# An antibody Fv against a UVR domain-containing protein

The starting design was an antibody Fv set against helices and adjoining loops of a UVR domain-containing protein from Candidatus Nealsonbacteria. All structures and binding verdicts here were computed, and none was checked by experiment.

Target: MENEREEIKLEIDRLWSEVSKIREKERKCRNSPQKRTAIQLMRKLTRQGKGEKRWVKRKIAEIRLKLAELNYREGDYVSAHLQINKALLLCQEIDDQDSVDKLRWLEREINEALVVE

Starting design: VH: QVQLLESGGKLVKPGGSLRLSCAASGFTFSKYYMIWIRQAPGKGLEWISYINQNGSSMIYADSLMGRFTISRDNAKNSLYLQMNSLRTEDTAVYYCARLSVRKGPSGILALVFEHWGQGTLVTVSS VL: DIVMTQSPLSLPVTPGEPASISCRSSQSLLDVYGNSFLEWYLQKPGQSPQLLIYLAPRPASGVPDRFSGSGSGTDFTLKISRVEAEDAGVYYCMQGYDPPWTFGGGTKVEIK

H: and L: mark the binder's heavy and light chains, and unprefixed residues belong to the target. Numbering is sequential along each chain and follows no antibody scheme.

H:Tyr33 and H:Tyr50 hydrogen-bonded to the Gly75–Ser79 stretch, where a loop entered a helix. CDR-H3 ran along the target's tail to Glu117, while the light chain covered the helical face around Leu82, Lys86 and Leu89.

## CDR-H2 and the light-chain loops

Step 1 tried H:G55S + H:S57T + L:Y33R + L:W101R. H:Ser57 had hydrogen-bonded to Asp76 and L:Tyr33 to Arg104, L:Trp101 had rested on Val78, and H:Gly55 had no stable contact. This variant was predicted to bind worse than the start. The pose shifted, and the H:Ser57 bond and L:Trp101 packing disappeared. L:Arg33 paired with Glu107 but sat near Arg104, where repulsion may have offset the new salt bridge.

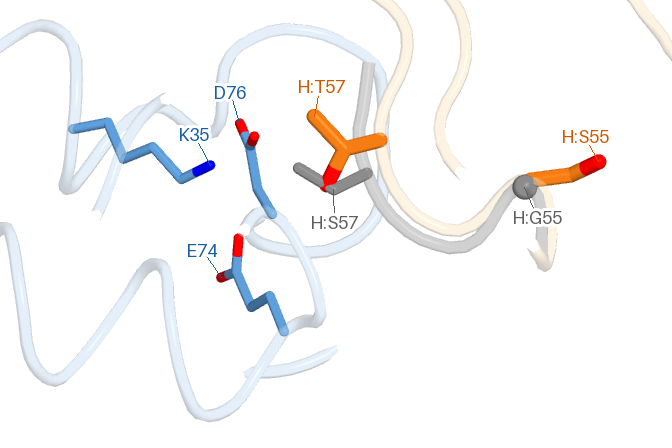
H:S57T and H:G55S with Lys35, Glu74 and Asp76, showing old side chains in gray, new ones in orange and target residues in blue. These views use one predicted model apiece and draw its polar contacts as dashes; some don't hold up in repeat predictions, and the text doesn't count them.

Step 2 made H:N52F + H:R98K + L:D98N. H:Asn52 had bonded to the Gly75 backbone, while H:Arg98 had formed a salt bridge with Glu117, and L:Asp98 with Arg43 and Lys86. The result was a loss of predicted affinity. H:Lys98 kept its bridge, but H:Phe52 offered only packing and L:Asn98 merely grazed Lys86. The lost polar pairings probably outweighed the added packing.

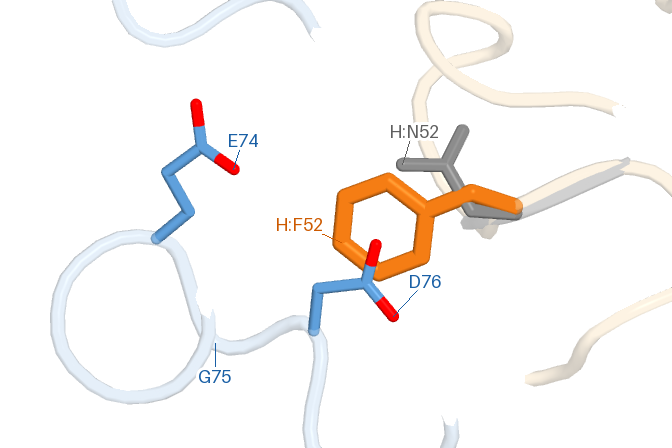
H:N52F near Glu74, Gly75 and Asp76, with the old binder laid onto the new pose.

Step 3 introduced H:S57A + H:L111Y + L:Y97H. H:Ser57 had bonded to Asp76, H:Leu111 had scarcely reached Val78, His81 and Leu82, and L:Tyr97 had contacted Lys86. The computed verdict was favorable, and this became the running best. H:Tyr111 packed against all three neighbours and hydrogen-bonded to His81. Filling that space plausibly outweighed the bond H:Ala57 could not make, although no replacement was tested alone.

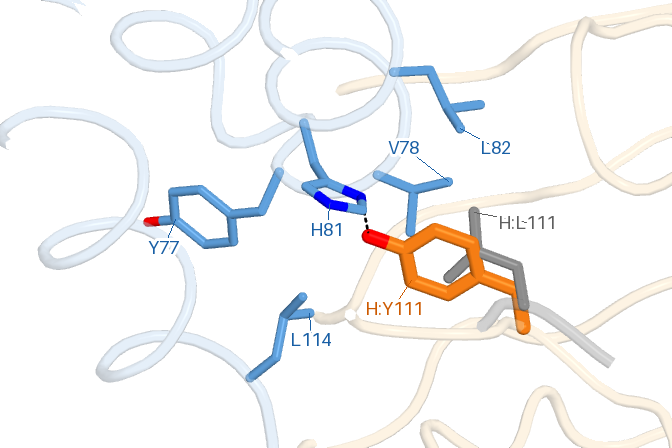
H:L111Y among Val78, His81, Leu82 and Leu114.

Step 4 combined H:R102K + L:L30V + L:D31N + L:H97Y. H:Arg102 had lain against Glu117 and L:His97 against Lys86, while L:Leu30 and L:Asp31 had skimmed Asn85 and Leu89. Against the running best, the predicted outcome was a wash. H:Lys102 formed a salt bridge with Glu117, and L:Tyr97 still met Lys86. A charge pair on the tail may have added little because water competes for such groups.

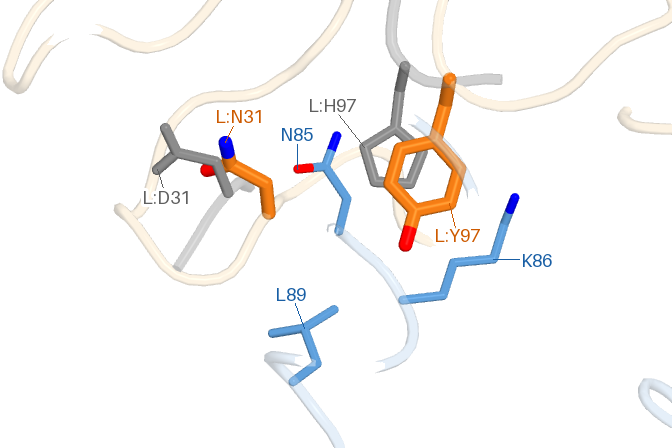
L:H97Y and L:D31N beside Asn85, Lys86 and Leu89.

## The Asp76 loop and the following helix

Step 5 tried H:Y50V + H:Q53M + H:M58Y + L:W101F. H:Tyr50 had hydrogen-bonded to Asp76 and Ser79 and, like L:Trp101, pressed on Val78. H:Gln53 had lightly touched the Tyr77 area, and H:Met58 had brushed Arg30. The set badly hurt modelled binding. H:Met53 gained packing on Tyr77 and Leu114, and H:Tyr58 on Cys29, but H:Val50 held nothing steadily and L:Phe101 left Val78. Shrinking the two aromatics there was the likely cost.

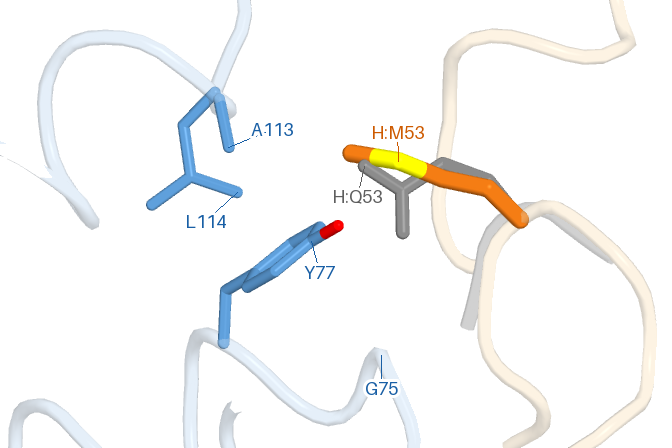
H:Q53M near Gly75, Tyr77, Ala113 and Leu114.

Step 6 made H:R102K + L:H97Y + L:D98E. H:Arg102 had touched Glu117, and both light-chain residues had met Lys86. This variant was expected to bind about as well as the running best. H:Lys102 paired with Glu117, L:Tyr97 made only glancing contacts, and L:Glu98 reached Leu82 while keeping the Lys86 salt bridge. Either acid apparently suited that lysine.

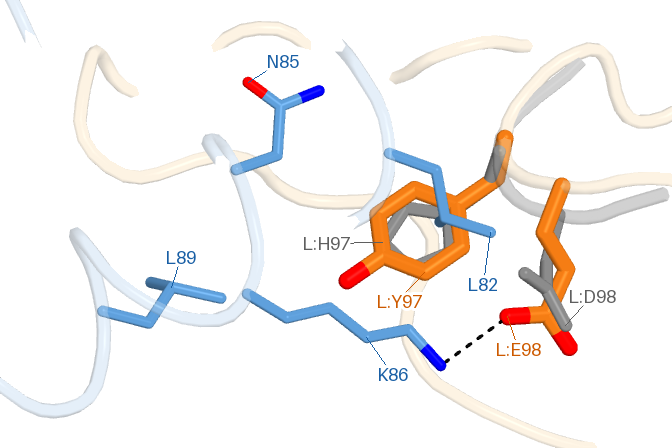
L:D98E and L:H97Y facing Leu82, Lys86 and Leu89.

Step 7 introduced H:Y50F + H:N52Y + L:L30F. H:Tyr50 had bonded to Asp76 and Ser79 and H:Asn52 to the Gly75 backbone, while L:Leu30 had hardly reached Asn85 and Leu89. Predicted affinity fell sharply. No reliable pose emerged, so new contacts could not be read. Losing the hydroxyl and crowding the loop with another ring were both possible causes.

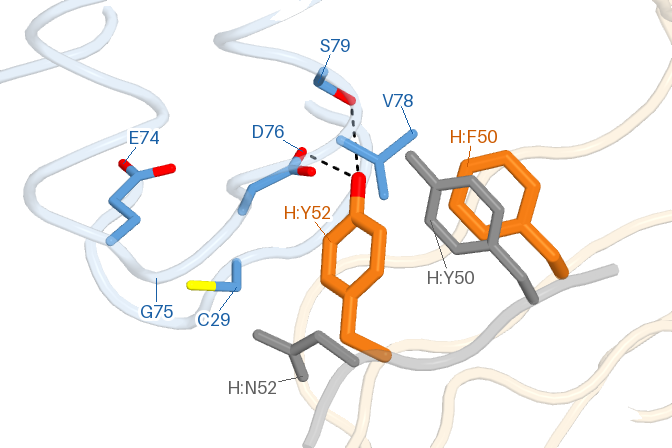
H:Y50F and H:N52Y with Gly75, Asp76, Val78 and Ser79.

Step 8 combined H:Y33F + H:Y50G + H:I108V + L:H97F. The two tyrosines had hydrogen-bonded along Gly75–Ser79, H:Ile108 had grazed His81 and Glu107, and L:His97 had rested on Lys86. The computed verdict was strongly unfavorable. H:Phe33 still packed against Asp76–Val78 and L:Phe97 met Leu89, but H:Gly50 and H:Val108 made no lasting contact. Stripping both tyrosines' bonds from one stretch probably loosened it.

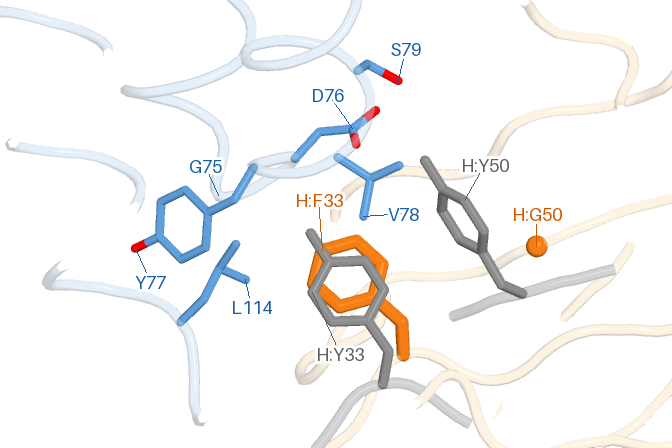
H:Y33F and H:Y50G along Gly75–Ser79.

Step 9 tried H:Y32G + H:Y50I + H:I108V. H:Tyr32 had leaned on Val115, H:Tyr50 had held Asp76, Val78 and Ser79, and H:Ile108 had been marginal. Relative to the running best, the predicted outcome was a large loss. None of the new residues touched the target consistently. Isoleucine presumably lacked both the reach and the hydroxyl of H:Tyr50, though the lost Val115 contact may have contributed.

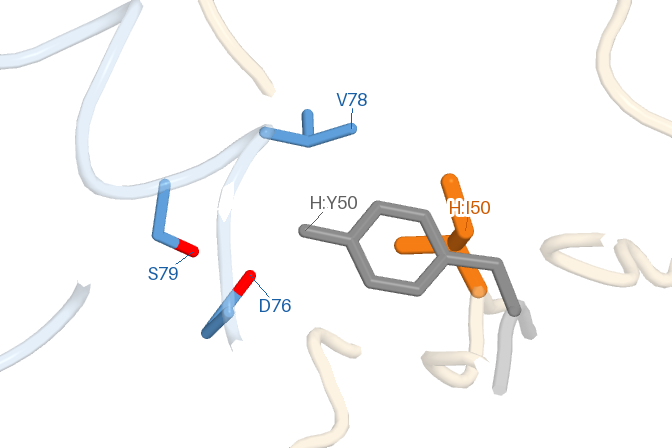
H:Y50I opposite Asp76, Val78 and Ser79.

Step 10 made H:Y50L + H:S56D + H:V101I + L:V32L. H:Tyr50 had bonded to Asp76 and Ser79, H:Ser56 to the Glu74 backbone and H:Val101 to the Glu117 backbone. L:Val32 had covered Leu88, Leu89 and Gln92. Together the replacements greatly weakened modelled binding. H:Ile101 kept its hold and H:Asp56 met Lys28, but H:Leu50 only brushed Val78 and L:Leu32 retained just Leu88. A hydrophobic residue again seemed a poor substitute for H:Tyr50.

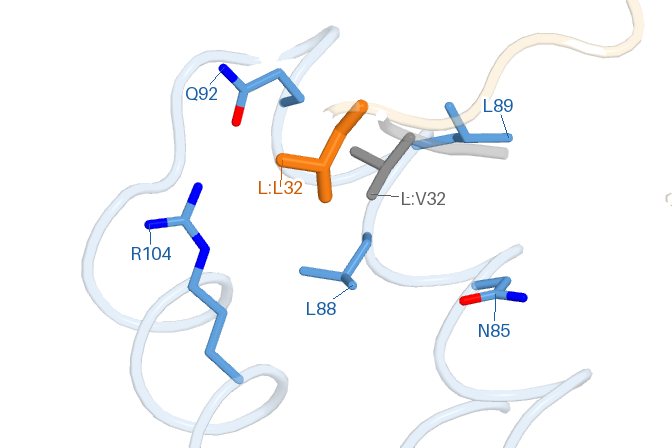
L:V32L among Asn85, Leu88, Leu89 and Gln92.

## CDR-H1 between the loop and the tail

Step 11 introduced H:Y32D + H:Y33F + H:R98P. H:Tyr32 had touched Val115, H:Tyr33 had bonded along Gly75–Val78, and H:Arg98 had paired with Glu117. The variant was predicted to bind much like the running best. The salt bridge vanished and H:Asp32 scarcely met Val115, while H:Phe33 packed on Tyr77, Val78 and Leu114. The ring seemed to matter more than its hydroxyl, which cast suspicion on H:Y50G in step 8.

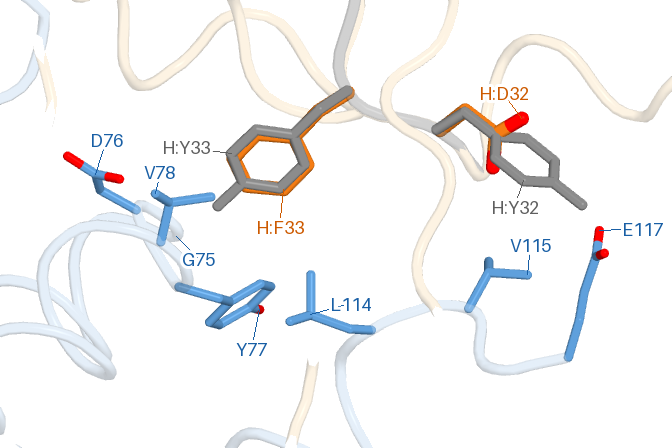
H:Y33F and H:Y32D with Tyr77, Val78, Leu114 and Val115.

Step 12 combined H:Y33E + H:S56R + H:Y111G + L:Y33W. H:Tyr33 and H:Tyr111 had both packed on Val78, while H:Ser56 had bonded to Glu74 and L:Tyr33 to Arg104. A large loss of predicted affinity followed. With no trustworthy pose, contacts could not explain it. Removing two rings and placing an acid near Asp76 were plausible causes.

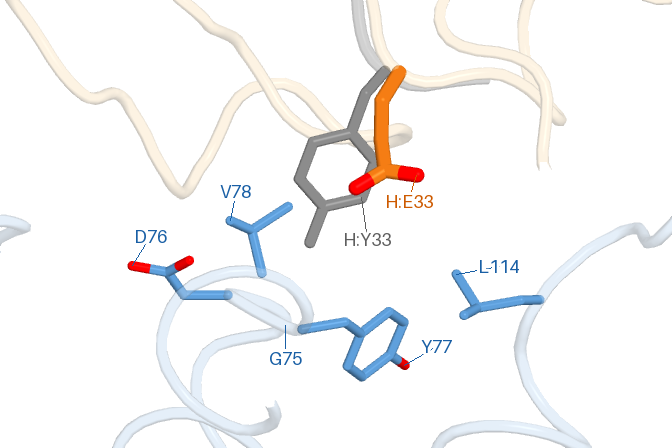
H:Y33E with Gly75–Val78 and Leu114.

Step 13 tried H:Y33W + H:R102H + L:V32S. H:Tyr33 had held Gly75–Val78 and Leu114, H:Arg102 had touched Glu117, and L:Val32 had covered the Leu88 patch. The computed verdict was neutral. H:Trp33 preserved aromatic packing, H:His102 lost contact, and L:Ser32 hydrogen-bonded to Asn85, Gln92 and Arg104, partly through its backbone. These bonds may have balanced the contacts given up.

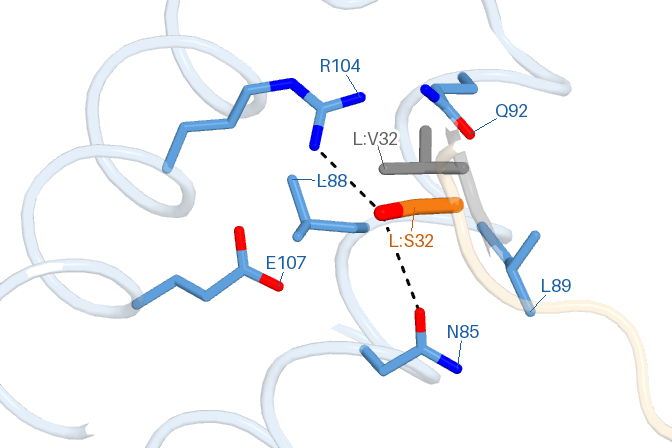
L:V32S near Asn85, Leu88, Gln92 and Arg104.

## CDR-H3 around His81

Step 14 made H:S100T + H:L109Y + H:Y111F + L:D31V. H:Leu109 had packed on Asn111 and Val116, and H:Tyr111 on Val78, His81 and Leu82. H:Ser100 had only skimmed Glu117, and L:Asp31 Asn85 and Leu89. The predicted outcome was a gain, making this the running best. H:Tyr109 added His81 and Leu114, H:Phe111 lost its hydrogen bond but reached Leu114, and H:Thr100 and L:Val31 settled against Glu117 and Asn85 respectively. Closer packing across several sites was the likely reason.

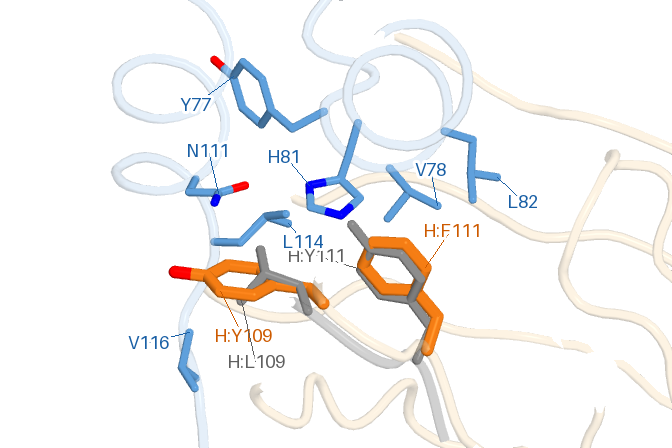
H:Y111F and H:L109Y among Val78, His81, Leu82, Leu114 and Val116.

Step 15 introduced H:Y109L + L:L30V + L:S36N. H:Tyr109 had spanned His81, Asn111, Leu114 and Val116, L:Leu30 had grazed Leu89, and L:Ser36 had no stable partner. The set left modelled binding about unchanged. H:Leu109 kept His81 and Val116, and the light-chain replacements added no contacts. The tyrosine therefore seemed unlikely to explain the previous gain by itself.

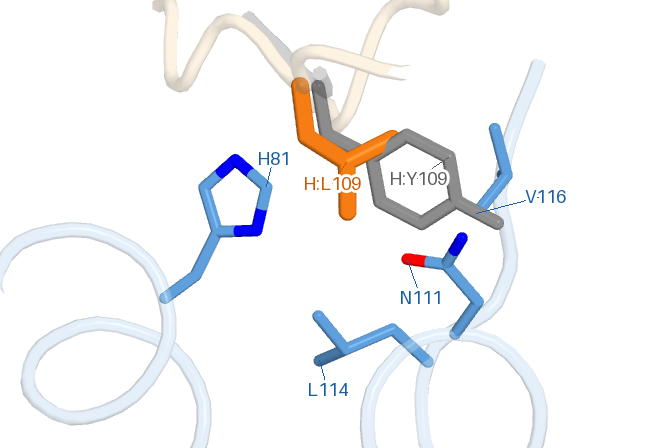
H:Y109L beside His81, Asn111, Leu114 and Val116.

## The whole interface

The overall best came from step 14 and carried H:S57A + H:S100T + H:L109Y + H:L111F + L:D31V + L:Y97H. It was predicted to bind far better than the start, with a confidently modelled interface.

Final design: VH: QVQLLESGGKLVKPGGSLRLSCAASGFTFSKYYMIWIRQAPGKGLEWISYINQNGSAMIYADSLMGRFTISRDNAKNSLYLQMNSLRTEDTAVYYCARLTVRKGPSGIYAFVFEHWGQGTLVTVSS VL: DIVMTQSPLSLPVTPGEPASISCRSSQSLLVVYGNSFLEWYLQKPGQSPQLLIYLAPRPASGVPDRFSGSGSGTDFTLKISRVEAEDAGVYYCMQGHDPPWTFGGGTKVEIK

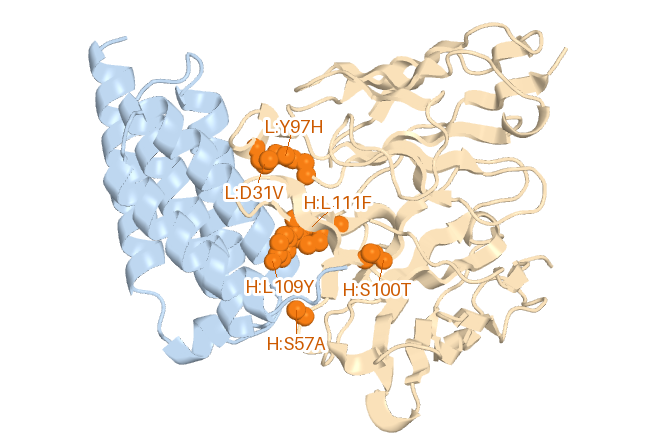
The final complex, with the target in pale blue, the binder in pale orange and side chains that differ from the start as orange spheres.

The predictions most consistently favored keeping H:Tyr50, whose hydroxyl reached Asp76 and Ser79. Every variant that replaced it fared far worse, although each carried other replacements. Nearby, they favored an aromatic at H:33, where tyrosine, phenylalanine and tryptophan all served, and retaining L:Trp101 against Val78 and H:Asn52 at the Gly75 backbone.

On the helical face, the preferred designs had a ring at H:111 against Val78, His81 and Leu82, leucine or tyrosine at H:109, and an acid at L:98 for Lys86. Valine or serine suited L:32. Along the tail, H:Val101 kept a backbone bond to Glu117, whereas salt bridges to that residue appeared dispensable.

The predictions argued against any tested substitute for H:Tyr50 and against stripping rings from around Val78. More tentatively, they disfavored bulky aromatics at H:52, neutralizing L:Asp98, and placing like charges beside Asp76 or Arg104.